# Fitting a nanobody to a DUF5085 protein

A lysine on one of the target's helices offers a binder two things: a charged tip to pair with and a greasy stem to lean against. It belongs to a DUF5085 family protein from Lactobacillaceae, and the binder is a nanobody. All structures and binding effects described here are computed predictions, not measurements.

Target sequence: MVGYEQAITEKNVIEYKCIADMDMMNEAFQDFAQTIKDAGYTPVKSIFYANGGEIDQTENIPLQIFVPVAEDYHGKLPENFIYRSYFQIRHLLSVRVKGMTNLDFARGLEKLGQAVLETGDLEDPNTPTFFVFHELNGEIYTDISVGLQRRWED

Starting nanobody: QVQLVESGGGSVQAGGSLRLSCAASGSTSSIKYYAWFRQAPGKGREGVAVIGDNPIYFDAVKGRFTISQDNAKNTLYLQMNSLKPEDTAMYYCAADKAPFIAGGGWMLDVMDYWGQGTQVTVSS

Predicted structure:
């Protein structure tokens, strides 16, 4: 299923920016989660992330890792960690896939590419690809989203 | 502080069943999530199942394993059916005060409390 004009909206988000190889992403996620807990913040949802690389890129991937937390800002975060009281990204075209493996993502990205073509809009090169995880009735689903450029109105 | 003690491991032939137990003691009222992880020789530790409001299973065990808690939430269980040789591992009970965190296609190995493990061996 394709979702048009979707948004990601969260309060009290901690963001971490890094460069990672594909095979080190899980380590980066684990380090991020441990760092957040050690700093005294309490995650309230799963992490989500953005891949700033090309579709086939496996090395030196620009990565942003996010987690909504329960607390207002109350202390130092290490370098490259940013606290945002409000986070929103809009104008997303999204697909939902079942699972969270790289094969599941590849299937979703193929569907998403076709959906972009069908809109007649261009993908926004300044918006990375977002991966947001949901648990529904004991199943994990992933929303994969890209940004669309707005066309100039005639 | 929370202490976790696993039991119920052992040897079984492929196709068989085992039930693991995890007794939790100490300051358990703060625990929101319980989980089972496993580690095969020479491999990293991986998530098997987690339970908070709903159970969530690693794909390789889905439909074969069942995670559950008793009503007092002091004992965690893992019912393992249709066991395969690749299920051979040390199984660890874990507990966490925070909501479940999933990322990158794996259950994160970031839990506040861990047991010592119980061995499960599945022979052909």
């Amino acid at each position: 299923m394709v979702g048009y004009e979707q948004a990601i909206t969260e309060k009290n988000v901690i963001e971490y920016k890094c460069i990672a190889d594909m095979d080190m992403m899980n380590e980066a996620f684990q380090d991020f989660a441990q760092t957040i807990k050690d700093a005294g913040y309490t995650p309230v949802k799963s992490i989500f992330y953005a891949n700033g690389g090309e579709i086939d890129q496996t090395e030196n991937i620009p990565l942003q890792i996010f987690v909504p937390v329960a607390e207002d800002y109350h202390g130092k975060l290490p370098e490259n960690f940013i606290y945002r009281s409000y986070f929103q990204i809009r104008h997303l075209l999204s697909v939902r896939v079942k699972g969270m493996t790289n094969l599941d993502f590849a299937r979703g990205l193929e569907k998403l590419g076709q959906a972009v073509l069908e809109t007649g809009d261009l993908e926004d090169p300044n918006t990375p690809t977002f991966f947001v995880f949901h648990e529904l009735n004991g199943e994990i689903y992933t929303d994969i989203s890209v940004g669309l450029q707005r066309r100039w109105e005639d | 502080q929370v202490q976790l003690v696993e039991s119920g491991g052992g040897s079984v032939q492929a196709g068989g069943s085992l039930r693991l137990s995890c007794a939790a003691s100490g300051s358990t009222s703060s625990i929101k999530y319980y989980a089972w992880f496993r580690q095969a020789p020479g491999k990293g530790r991986e998530g098997v199942a987690v339970i908070g409001d709903n159970p969530i299973y690693f794909d390789a065990v889905k439909g074969r394993f069942t995670i559950s808690q008793d009503n007092a939430k002091n004992t965690l269980y893992l019912q393992m059916n249709s066991l395969k040789p690749e299920d051979t591992a040390m199984y660890y009970c874990a507990a966490d005060k925070a909501p479940f965190i999933a990322g990158g296609g794996w259950m994160l190995d970031v839990m506040d409390y861990w047991g010592q493990g119980t061995q499960v061996t599945v022979s052909s």

Numbering runs sequentially along each chain, with no antibody scheme. The nanobody's CDR3 loop supplies most of the starting interface, including a salt bridge from D96 to that lysine, target K37. Each candidate makes one or two script-chosen swaps in the reference, the best design so far.

## CDR3 beside the target's lysine and neighboring loop

Does A98V weaken or strengthen predicted binding? It weakens it greatly. Binder A98 only grazes target K37 and P43, and with valine the model finds no reliable placement. The branched side chain may not suit the loop's present shape.

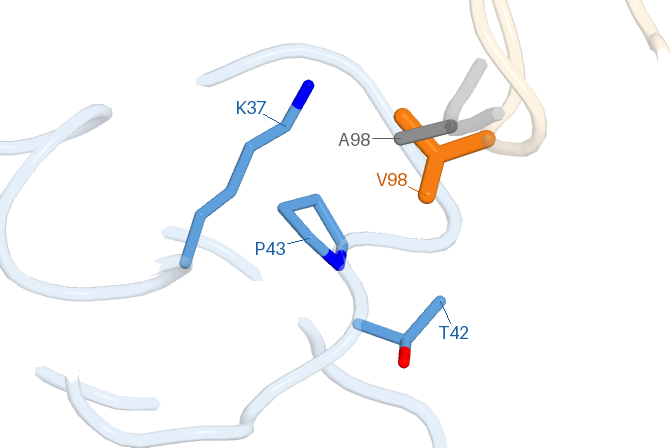
A98V near target K37, T42 and P43, with the old side chain gray, the new one orange and target residues blue. These views use one predicted model apiece and draw its polar contacts as dashes; the text counts only contacts that most of the models share.

Do V110P and D112N weaken the modelled interaction? Yes, severely. Binder V110 rests on target Q30, A33 and Q34, D112 skims target K37, and the candidate has no trustworthy pose. Proline restricts the backbone and asparagine removes a negative charge near the lysine, so either could be responsible.

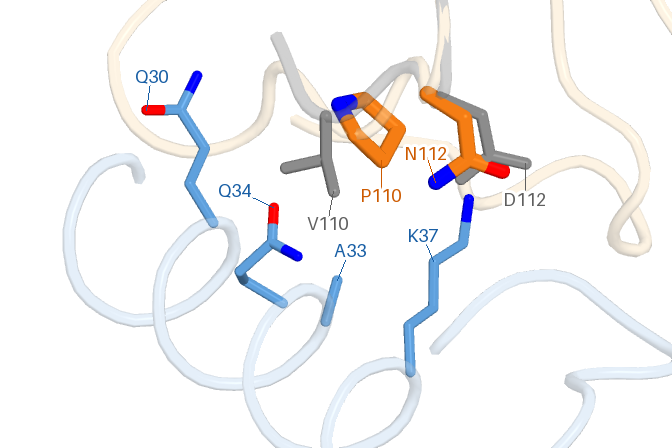
V110P and D112N laid onto the earlier pose, beside target Q30, A33, Q34 and K37.

Is A98V with P99L an improvement over the reference? Yes, a predicted improvement, and both swaps are carried forward. The pose shifts, and binder V98 settles against target V44 and K45. Where binder P99 lay on target P43 and V44, L99 touches target E135 and hydrogen-bonds through its backbone to target S46. Binder F100 gains target K37 and P43, while binder K62 loses its salt bridge to target E139. Since valine alone fares badly, replacing the rigid proline probably lets the loop accommodate it.

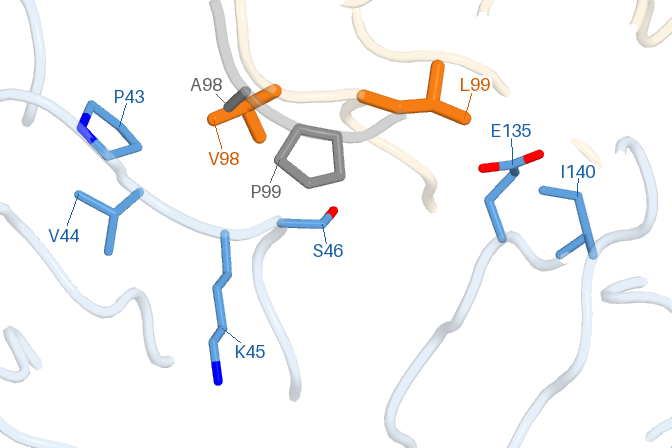
P99L and A98V, with the old binder laid onto the new pose, near target V44, K45, S46 and E135.

With L99G and L108Q, is binding tightened or loosened? Much loosened, the prediction says, with no dependable pose. In the reference, binder L99 meets target S46 and E135, and binder L108 lies against target F29. A floppier backbone or the loss of greasy contacts could explain it.

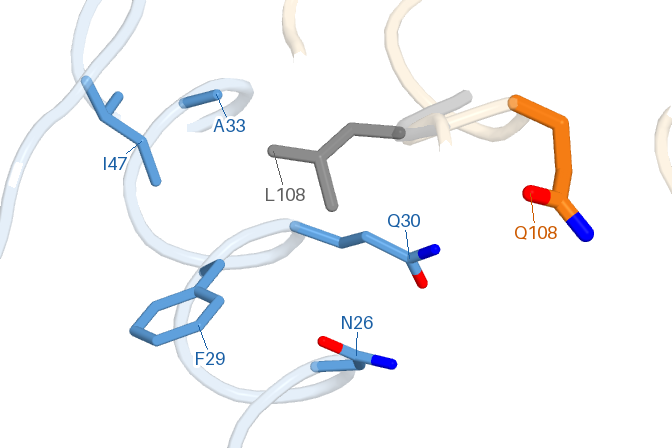
L108Q beside target F29, Q30 and A33.

Would you expect V98S to loosen the binder's hold? It does, sharply, in the model. Serine hydrogen-bonds to the backbone of target P43 but gives up valine's fit against target V44 and K45. Nonpolar contact seems worth more here than the added bond.

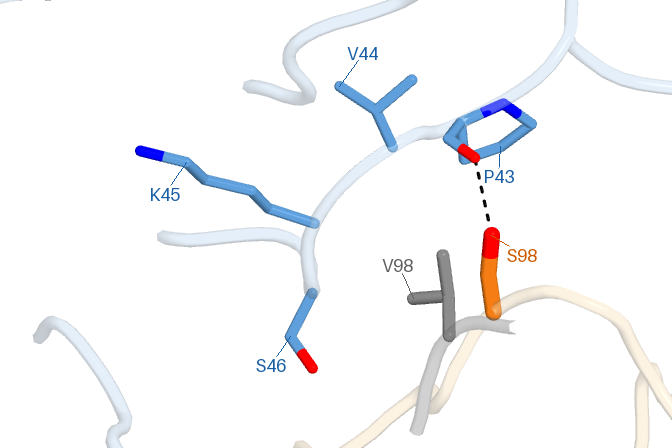
V98S beside target P43, V44, K45 and S46.

## CDR1, CDR2 and the target's strands

Do I56S and F58W weaken or strengthen predicted binding? They weaken it greatly. Binder I56 covers target E135, G138 and I140, whereas serine only brushes target M100 and I140. Binder F58 leans on target M100, while tryptophan hardly reaches target T101. Both positions lose close contact, so the blame cannot be divided.

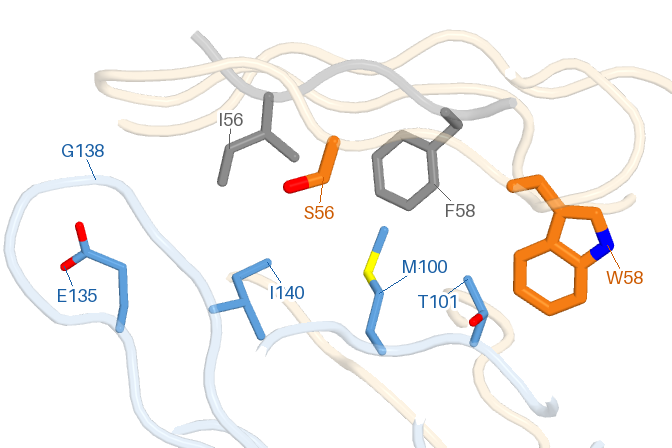
I56S and F58W near target M100, T101, E135, G138 and I140.

Do Y33N and G105N weaken the interaction? Yes, the computed interaction is weaker. Binder Y33 hydrogen-bonds to target E135, which the shorter asparagine apparently cannot reach. Binder position 105 also loses its backbone pairing with target M100, and either loss may matter.

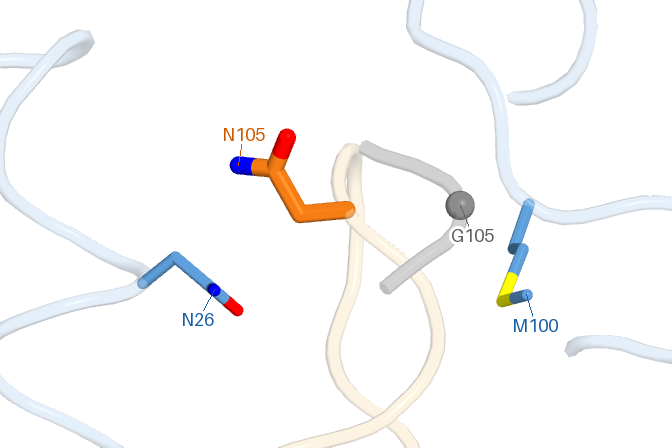
G105N near target N26 and M100.

## CDR3 along the target's helix

Is G104T with L108Y an improvement over the reference? No, it is a large predicted step backward. Binder Y108 keeps target F29 and adds Q30. Binder T104 bonds to target N26 and touches target N102, but glycine's backbone pairing with target M100 disappears, as do backbone bonds from binder G103 and D109. The bulkier residues may distort the loop.

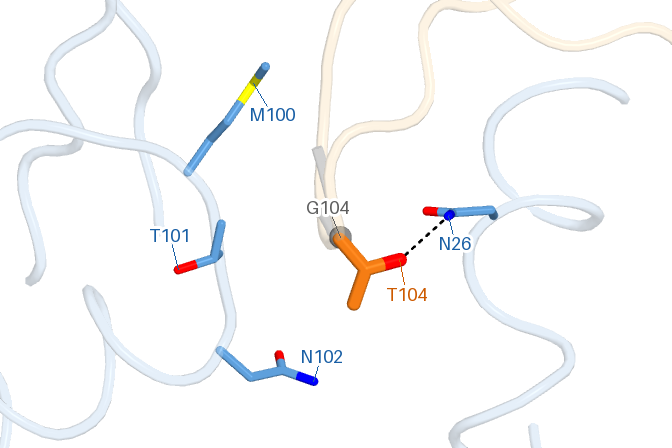
G104T near target N26, M100, T101 and N102.

With M111E, is binding tightened or loosened? Far looser, by the look of the model, which cannot place the binder with confidence. Binder M111 scarcely meets target K37, so direct contacts don't explain this. A nearby lysine is evidently no guarantee that an acid will help.

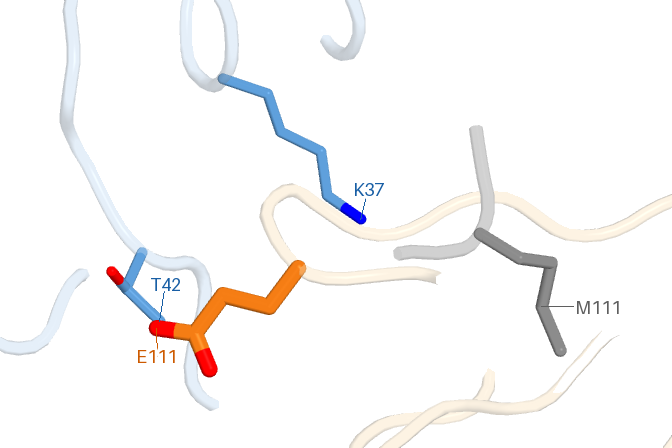
M111E laid onto the earlier pose, near target K37 and T42.

Would you expect I101L and G103P to loosen the hold? They tighten the predicted hold, and both join the reference. Binder L101 keeps isoleucine's contacts with target M100, F133 and I140 but drops its backbone bond to target S46. Binder P103 trades glycine's bond to target N26 for a seat among target F29, Y49, F105 and F133. Proline's ring suits aromatic faces, making it a plausible contributor, though neither swap is tested alone.

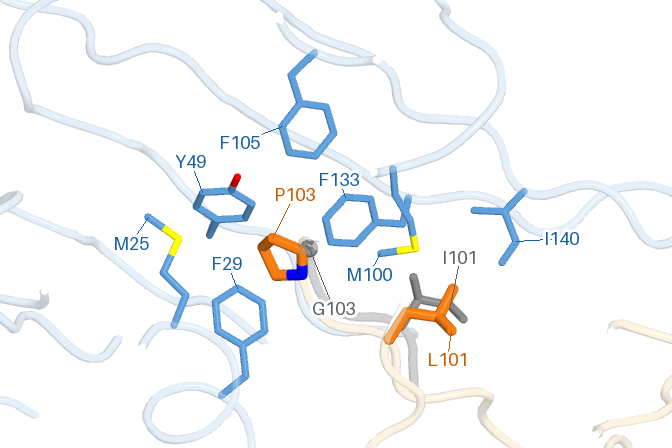
I101L and G103P among target F29, Y49, M100, F105, F133 and I140.

Do Y33F and L108G weaken or strengthen modelled binding? They weaken it. Phenylalanine lacks the hydroxyl that bonds to target E135, and glycine has no side chain to lay across target F29 and Q30. Binder M107 picks up target F29 and I47, apparently without making up the difference.

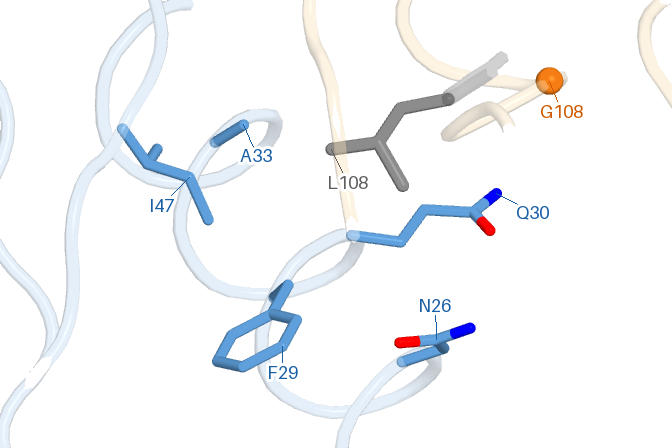
L108G beside target F29, Q30 and I47.

## The target's loops

Does F100Q weaken the interaction? No, the predicted interaction tightens, and this candidate becomes the reference. Binder F100 lies against target K37, P43 and I47. Glutamine instead nestles by target S46 and I47 and hydrogen-bonds to the backbone of target K45 and I47. An amide can satisfy backbone groups that a phenyl ring cannot, which likely explains the gain.

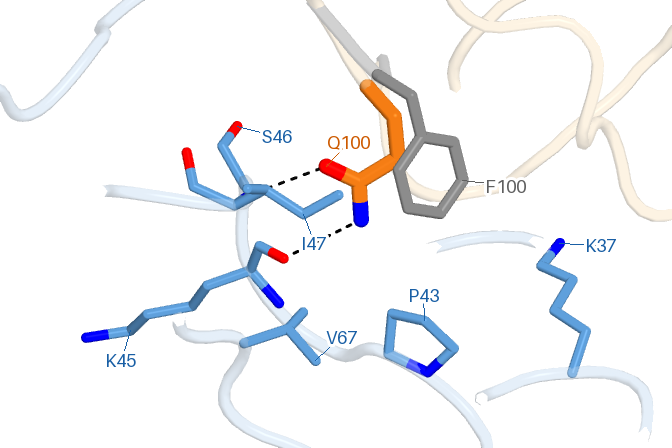
F100Q near target K37, P43, K45, S46 and I47.

Is P55L an improvement over the reference? No, it is a computed step backward. Both residues merely skim target G138, but the bond from binder Y33 to target E135 disappears. Proline may help indirectly, by holding CDR2 and its neighbors in shape.

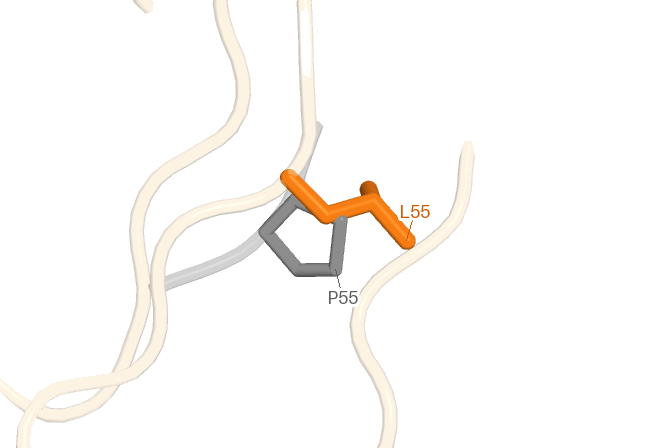
P55L, with no target residue close enough to draw.

With A102I, is binding tightened or loosened? Loosened, according to the model. Isoleucine keeps alanine's contacts with target N26 and F29 and adds target I47. However, binder Q100 no longer presses on that residue, and binder L99 loses its bond to target S46. The extra bulk seems to displace its neighbors.

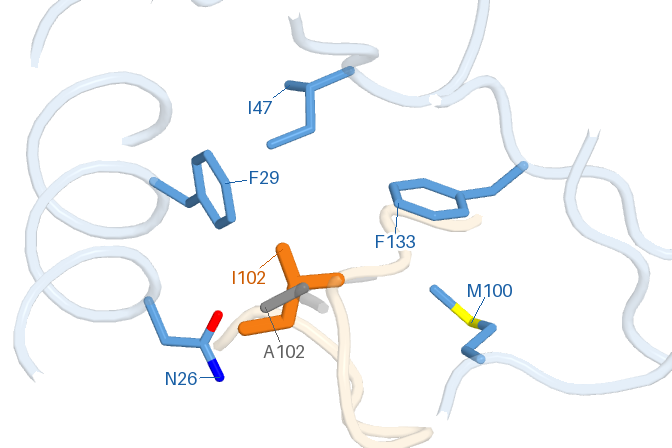
A102I near target N26, F29 and I47.

## The flanks of CDR3

Would you expect W106H and L108T to loosen the hold? They do, in the prediction. Histidine still touches target N26, and threonine still touches target F29 and Q30. These smaller, more polar residues may cover the helix less well, and binder Y33 again loses its bond to target E135.

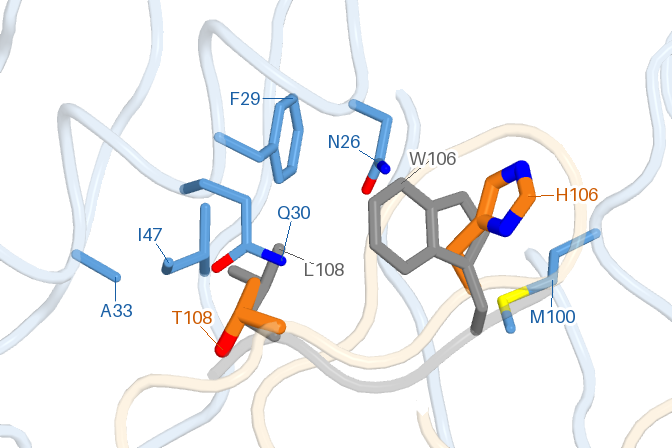
L108T and W106H near target N26, F29 and Q30.

Do D109H and M111Q weaken or strengthen predicted binding? They weaken it greatly. Binder H109 keeps the backbone bond to target Q30 and now leans on it too, while position 111 still only grazes target K37. The contacts don't account for so large a drop, although both candidates that replace binder M111 fare very badly, hinting that it supports the loop.

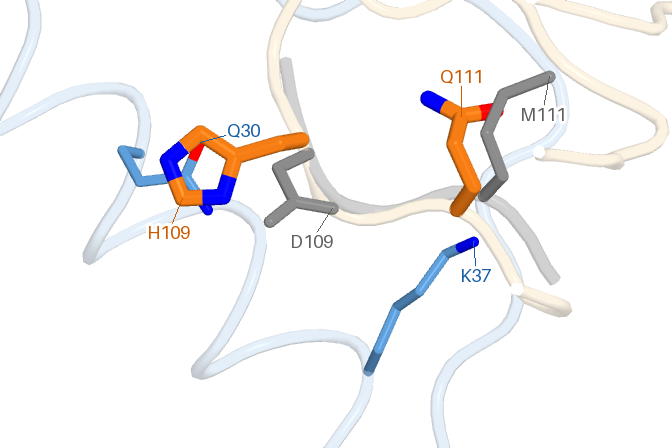
D109H and M111Q near target Q30 and K37.

Do V98S and Q100F weaken the modelled interaction? Yes, by a wide margin. Serine again exchanges contact with target V44 and K45 for a bond to target P43. Phenylalanine returns to target K37 and P43, forfeiting glutamine's bonds to the target backbone. Both changes run against what the earlier single swaps favor.

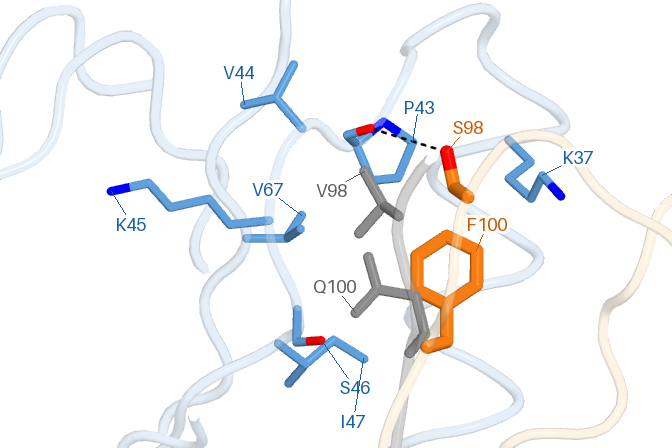
Q100F and V98S near target K37, P43, V44, K45 and I47.

Is G105D an improvement over the reference? No, it is predicted to be on par, so glycine stays. Glycine brushes target M100, and aspartate brushes target N26. Binder G104 loses its backbone pairing with target M100 while binder L101 gains a bond to target S46, so the surrounding changes may cancel out.

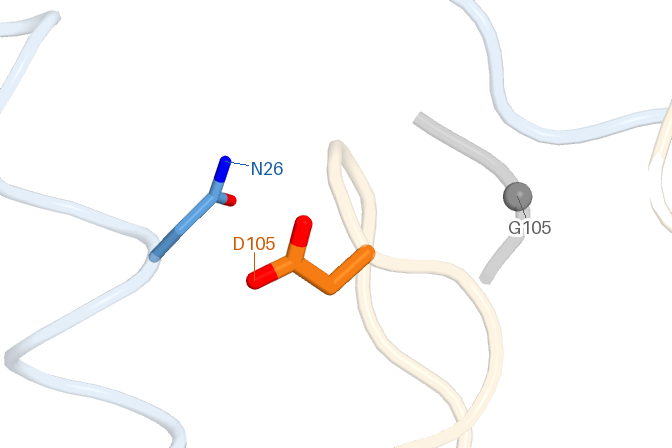
G105D near target N26, with the old binder laid onto the new pose.

## What this target wants from a binder

The best design carries A98V, P99L, F100Q, I101L and G103P. It is predicted to bind far better than the start, and its interface is modelled with confidence.

Final nanobody: QVQLVESGGGSVQAGGSLRLSCAASGSTSSIKYYAWFRQAPGKGREGVAVIGDNPIYFDAVKGRFTISQDNAKNTLYLQMNSLKPEDTAMYYCAADKVLQLAPGGWMLDVMDYWGQGTQVTVSS

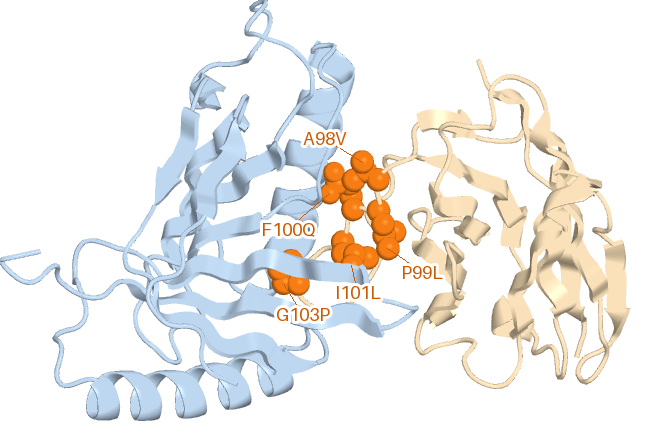
The whole final complex, with the target pale blue, the binder pale orange and side chains that differ from the start as orange spheres.

The predictions favor a CDR3 that follows the target loop from V44 to I47. That means a nonpolar valine at binder position 98, leucine at 99 with its backbone bonded to target S46, and a glutamine at 100 that bonds to the target's backbone.

Next, they favor nonpolar residues of fitting size: binder L101 against target M100 and I140, a small alanine at binder position 102, and binder P103 among target M25, F29, Y49 and F105. Binder W106, L108 and V110 line the target helix, and binder D112 forms a salt bridge with target K37. Outside CDR3, the model prefers the hydroxyl of binder Y33 on target E135 and the greasy binder I56 beside it.

The predictions argue against serine at binder position 98, extra bulk at 102 and leucine in place of binder P55. They also disfavor polar replacements for binder M111, which, like P55, appears to matter despite hardly touching the target.